# Designing a minibinder against the Slit3 CTCK domain

The target is the CTCK domain of mouse Slit homolog 3 protein.

Target sequence: CMGEIVREAIRRQKDYASCATASKVPIMECRGGCGSQCCQPIRSKRRKYVFQCTDGSSFVEEVERHLECGCRACS

Starting binder: GAKAAAFMEAAYRIMESVRRALLRRLDREGLSDEARRRIRQTLNTRFIEIWEDMPGRTEGMLKAARAGSAELKRLFDEELRRAKA

Co-folded model of the target and the binder:
């Protein structure tokens, strides 16, 4: 189990619009085996991002940013 | 704008290039699989933390990327030393 970095925009779906951060950001993805457990985020930090939407609107939302992966019981 | 996006891209490439070089060095150190995974995870965690705290101003981003790269190198050297002790 290990955190790998991929680069993608953070996305949100609203009722009538698709929204995303203006730029791609590094995202931690938890990958690898854990036997009978699950490889999942175990530490995170919240940070504000501006989202821009297809209808021309924008908003600010706090996003949970994963910092570390570990083996934990699967939910 | 377009200038800000270019500086963000250059800053990311600087830090990512250093991260990849350090991970390549790690593979050559002859450590156990557990030590290699631990150091890789530590380095990737710190990369995200540094990036998330980086200033958004175009003039300062390249300086911040160089400082972040130096921090990754310092952290790697420390973790490698601990793994070999």

All structures and changes in binding described here come from computation, not experiment.

## Trial 1

The starting binder, our first template, receives M8→A, R40→I and I48→E. M8 grazes target R7 and S23, R40 rests on target M2, and I48 lies against target I5, P26 and L67.

The variant ranks about level, so the template stays. I40 still touches M2, while E48 keeps L67 and exchanges I5 and P26 for a salt bridge with target R65. That charge pair may offset the lost hydrophobic packing.

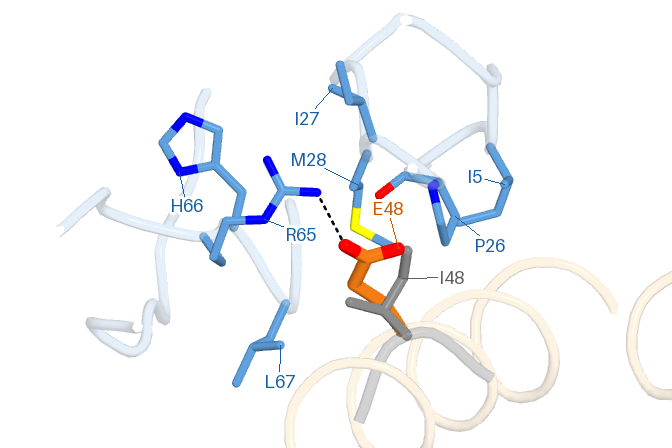
Binder I48→E, old side chain gray and new orange, with target residues including I5, P26, R65 and L67 in blue. These views use one predicted model apiece and draw its polar contacts as dashes; some don't hold up in repeat predictions, and the text doesn't count them.

## Trial 2

T45→R, I48→F and D53→W all fall on the binder's second helix. T45 touches target L67 and hydrogen-bonds to its backbone, I48 covers the adjoining hydrophobic patch, and D53 pairs with target K45.

The predicted loss is large, and the binder cannot be placed reliably. These bulkier residues may keep the helix from settling against the target's strands.

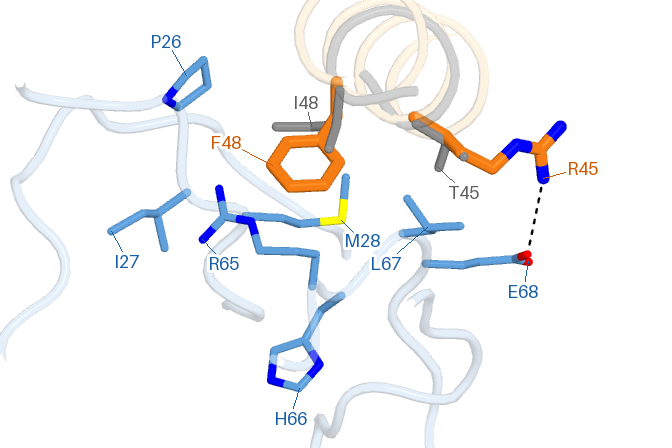
Binder I48→F and T45→R near target P26, M28 and L67.

## Trial 3

Next come Q41→T, T45→L and E52→M. Q41 and T45 hydrogen-bond to the backbones of target G3 and L67, respectively. E52 forms salt bridges with target R47 and R65 and a hydrogen bond with Y49.

This design ranks lower. T41 and L45 still touch the target but give up those backbone bonds. M52 stays against the arginines without the salt bridges or the Y49 bond. Packing alone seems a poor substitute for these polar interactions.

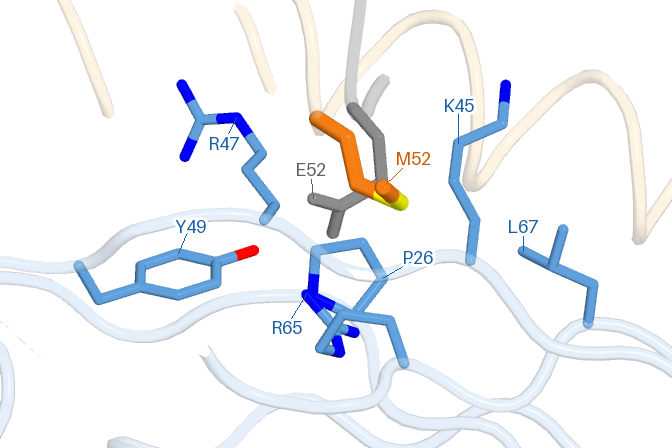
Binder E52→M among target K45, R47, Y49 and R65.

## Trial 4

The mutations are R36→K, N44→L and M61→F. Of the original residues, only N44 engages the target, hydrogen-bonding to the G3 backbone and leaning on I5.

The result is expected to be a much weaker binder. L44 touches target G3, I5 and M28, but its side chain cannot hydrogen-bond, and binder Q41 also loses its bond to G3. Leaving that backbone unpartnered is a plausible cost, though K36 and F61 could act through the binder's fold.

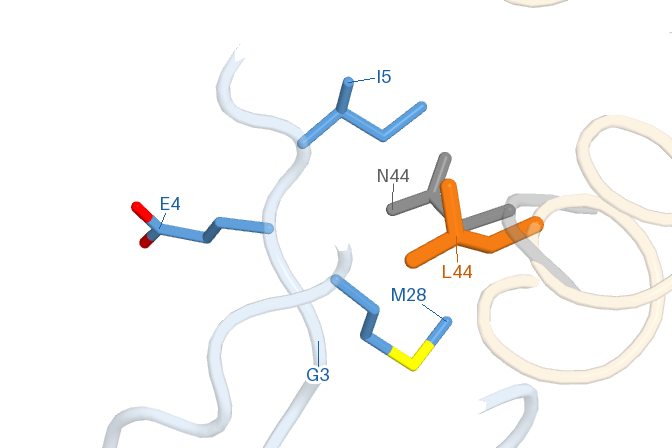
Binder N44→L beside target G3, E4, I5 and M28.

## Trial 5

Here M15→Q accompanies N44→T and I48→L. M15 has no lasting target contact, N44 bonds to target G3, and I48 sits on the hydrophobic patch.

The combination gives a predicted loss. L48 adds target M28 to its contacts, but T44 retains only the packing on I5. Threonine is polar, yet probably too short to reach the G3 backbone.

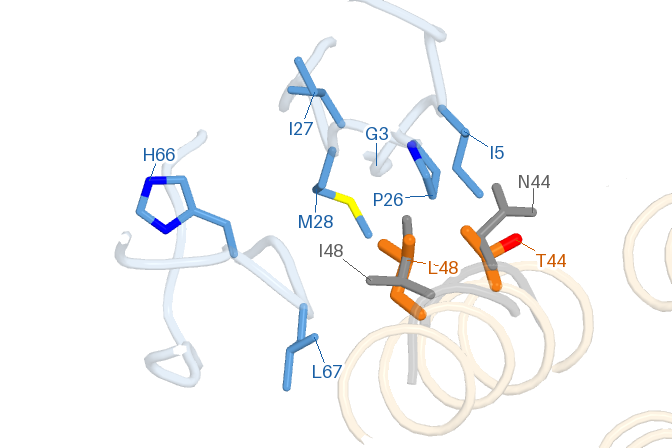
Binder I48→L and N44→T with target G3, I5, P26, M28 and L67.

## Trial 6

This trial combines Y12→T, N44→Y, E52→W and M54→Y. Y12, on the first helix, lies against target R7 and P26. N44 holds target G3, E52 pairs with target R47 and R65, and loop residue M54 brushes R47.

The variant ranks far lower, with no dependable binding geometry. Removing one aromatic contact while crowding polar sites with large rings could explain this, but the effects cannot be separated.

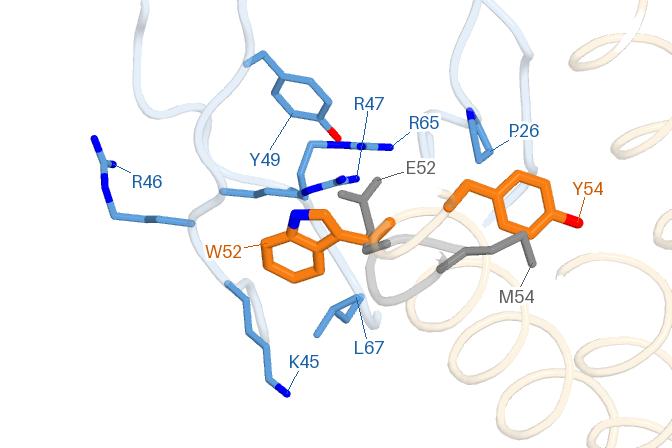
Binder E52→W and M54→Y near target K45, R47, Y49 and R65.

## Trial 7

R40→E, E52→D and G56→D each install an acidic residue. R40 touches target M2, E52 reaches target R47, Y49 and R65, and G56 sits in a loop without a steady partner.

This ranks higher and becomes the template. E40 keeps the M2 contact. D52 retains the R65 salt bridge and hydrogen bonds to Y49 and R47, but loses the R47 salt bridge. The contacts offer no clear explanation, although a more negative binder may suit this arginine-rich surface.

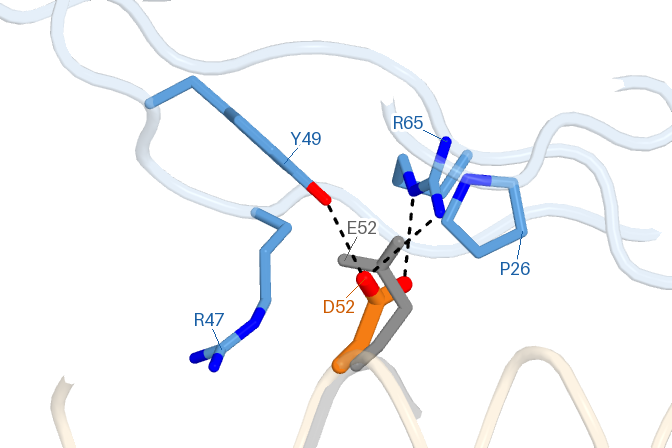
Binder E52→D with target P26, R47, Y49 and R65.

## Trial 8

The new template receives N44→M, T45→A and W51→K. N44 and T45 bond to the target backbone at G3 and L67, while W51 rests on target P26.

A large predicted loss follows, and the binder's position becomes uncertain. Neither the methionine nor the alanine side chain can supply those bonds, and lysine lacks a ring to lay against proline, so several anchors probably go together.

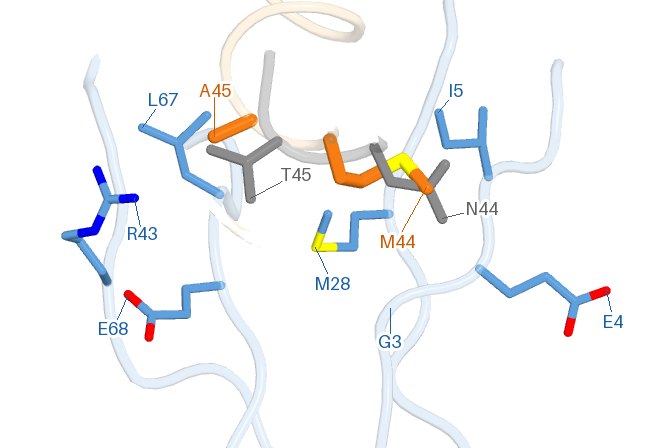
Binder N44→M and T45→A near target G3, I5 and L67.

## Trial 9

Now the mutations are Y12→D, Q41→F, N44→F and D52→Q. Y12 covers target R7 and P26, and Q41 in this template touches target E68 and bonds to the C69 backbone. N44 holds target G3, and D52 pairs with target R65.

The design ranks far below the template and docks differently. D12 pairs with target R47, F41 meets target M2, G3 and I5, F44 occupies the hydrophobic patch, and Q52 lies against target K45. The original polar contacts may be what sets the helix's register.

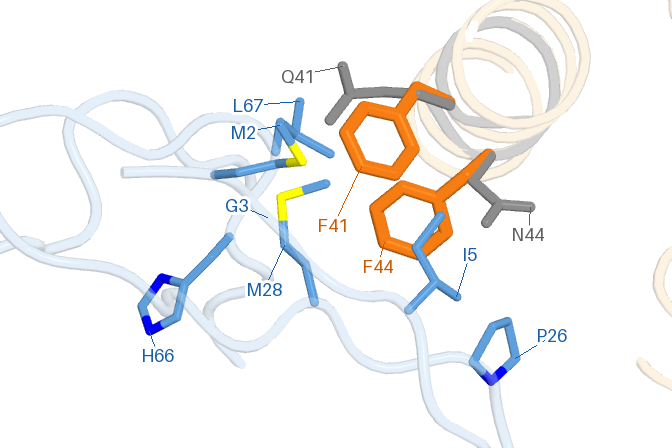
Binder N44→F and Q41→F near target M2, I5, M28 and L67, with the old binder superimposed on the new pose.

## Trial 10

M8→V, N44→K and R57→P come together. M8 only skims target R7 and S23, N44 bonds to target G3 and touches I5, and loop residue R57 has no regular partner.

There is a predicted gain, and all three mutations carry forward. K44 preserves the G3 bond and I5 contact while adding a salt bridge to target E4. Unlike the earlier replacements at 44, lysine is seen to keep the backbone bond, which makes it a likely contributor. V8 remains peripheral, and P57 might help by stiffening the loop.

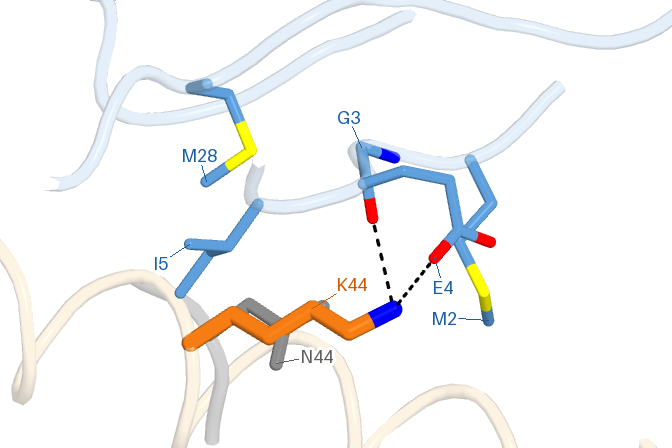
Binder N44→K beside target G3, E4 and I5.

## Trial 11

This variant carries Q41→M, M54→L and A70→R. Q41 now hydrogen-bonds to the target G3 backbone, while M54 and A70 make no persistent contact.

The ranking is essentially unchanged, and the template is kept. M41 lies against target M2, G3 and M28, perhaps repaying the lost hydrogen bond with packing.

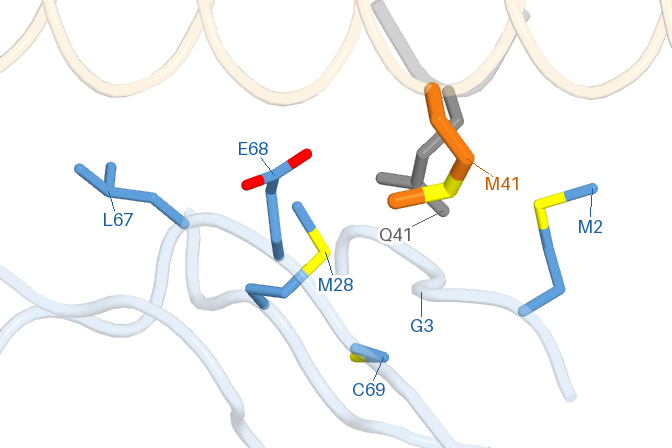
Binder Q41→M with target M2, G3 and M28.

## Trial 12

Q41→M and M54→L return, this time with A21→S. Only Q41 has a steady target partner, the G3 backbone.

Predicted binding again holds level, leaving the template in place. M41 touches target M2, G3 and C69. The glutamine's bond appears dispensable, possibly because binder K44 still engages G3.

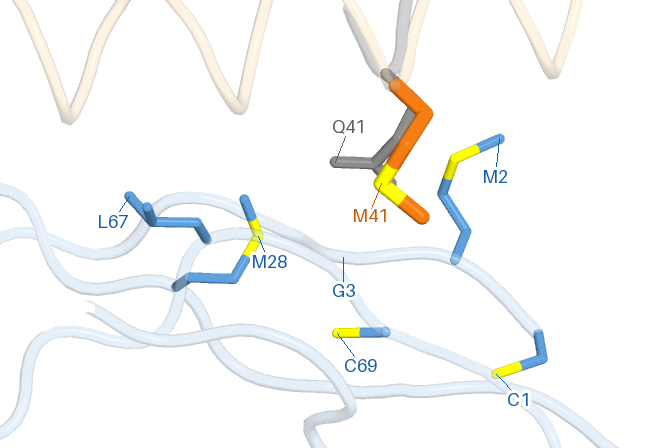
Binder Q41→M near target M2, G3 and C69.

## Trial 13

V8→M and E40→R restore starting residues, alongside I48→L. V8 grazes target R7 and S23, E40 touches target M2, and I48 spans target I5, P26, M28 and L67.

This is expected to be a weaker binder. M8 settles on S23, but R40 has no stable contact and L48 loses L67. Either the reduced packing or the added positive charge could be responsible.

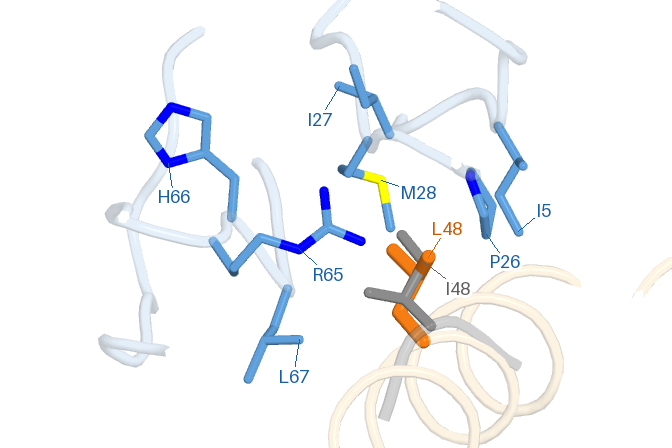
Binder I48→L among target I5, P26, M28 and L67.

## Trial 14

Q41→M is now combined with G1→S, A35→D and K63→R. Q41 bonds to target G3, and the other three have no sustained target contact.

The design ranks slightly higher and takes over as template. M41 rests against target M2, G3 and E68. Since the same mutation appears in two level results, the small gain may owe something to its companions, although none gains a steady contact.

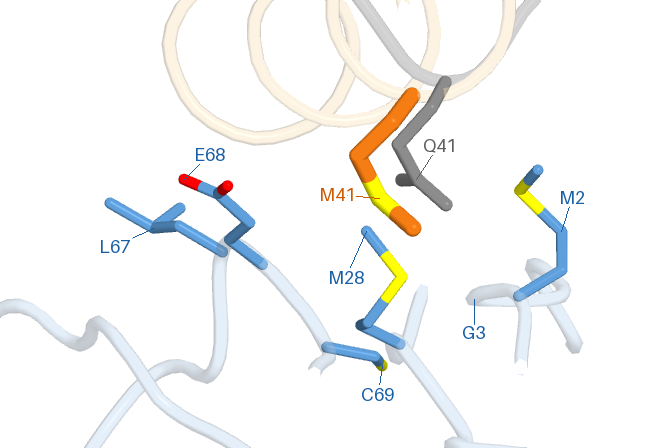
Binder Q41→M beside target M2, G3 and E68.

## Trial 15

R37→S, T45→F and D52→Q run along the second helix. R37 rests on target M2, T45 bonds to the target L67 backbone, and D52 engages target R47, Y49 and R65.

The predicted loss is large, and no trustworthy pose emerges. Phenylalanine cannot replace threonine's hydroxyl and glutamine cannot form a salt bridge, so lost polar anchoring is again a reasonable suspect.

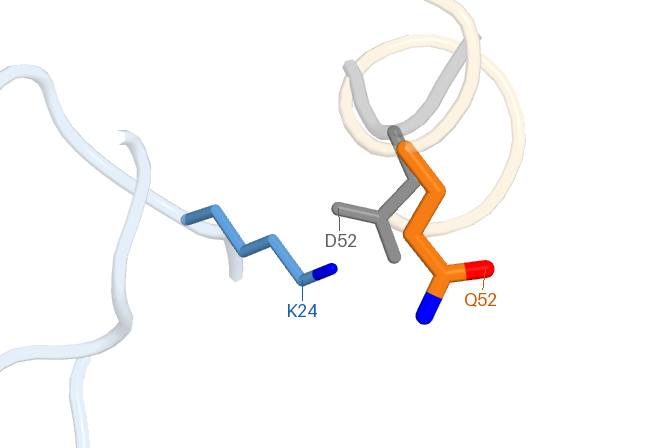
Binder D52→Q with target K24, the old binder superimposed on the new pose.

## What the predictions favor

The best design comes from trial 14. It accumulates the mutations of trials 7, 10 and 14, ranks far above the start and has a confidently modelled interface.

Final binder: SAKAAAFVEAAYRIMESVRRALLRRLDREGLSDEDRRRIEMTLKTRFIEIWDDMPDPTEGMLRAARAGSAELKRLFDEELRRAKA

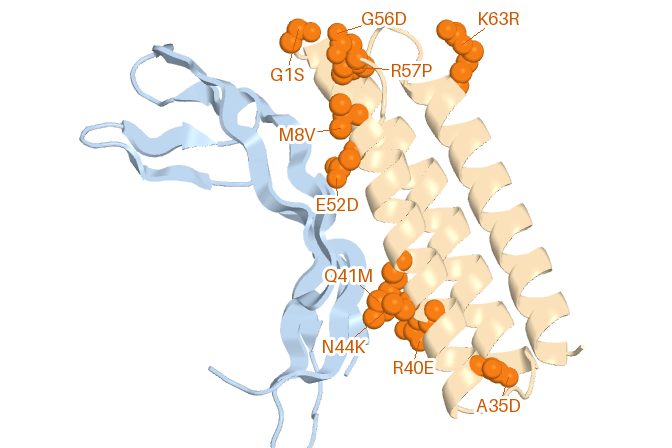
The final complex, with the target pale blue, the binder pale orange and side chains that differ from the start as orange spheres.

The predictions favor a helix laid against the target's strands, with polar anchors around a hydrophobic centre. Because mutations arrive in groups, the preferences at each position are inferences.

Binder position 44 favors a donor that reaches the target G3 backbone, with lysine also pairing with E4. Position 45 suits threonine, which bonds to the target L67 backbone; every design replacing it ranks lower. Position 52 favors an acid facing target R65 and Y49. Further acids at binder 9, 49 and 53 meet target R7, R43, K45 and R47.

Binder Y12, F47, I48 and W51 supply aromatic and aliphatic surfaces for target I5, P26, M28 and L67. At 48, leucine shows no advantage over isoleucine, while glutamate seems tolerated when it reaches target R65. Near target M2 there is more freedom, with binder 40 accepting glutamate and 41 either glutamine or methionine.

The predictions argue against hydrophobic replacements at 44 and 45, neutral residues at 52, and crowding the contact helix with several bulky side chains at once.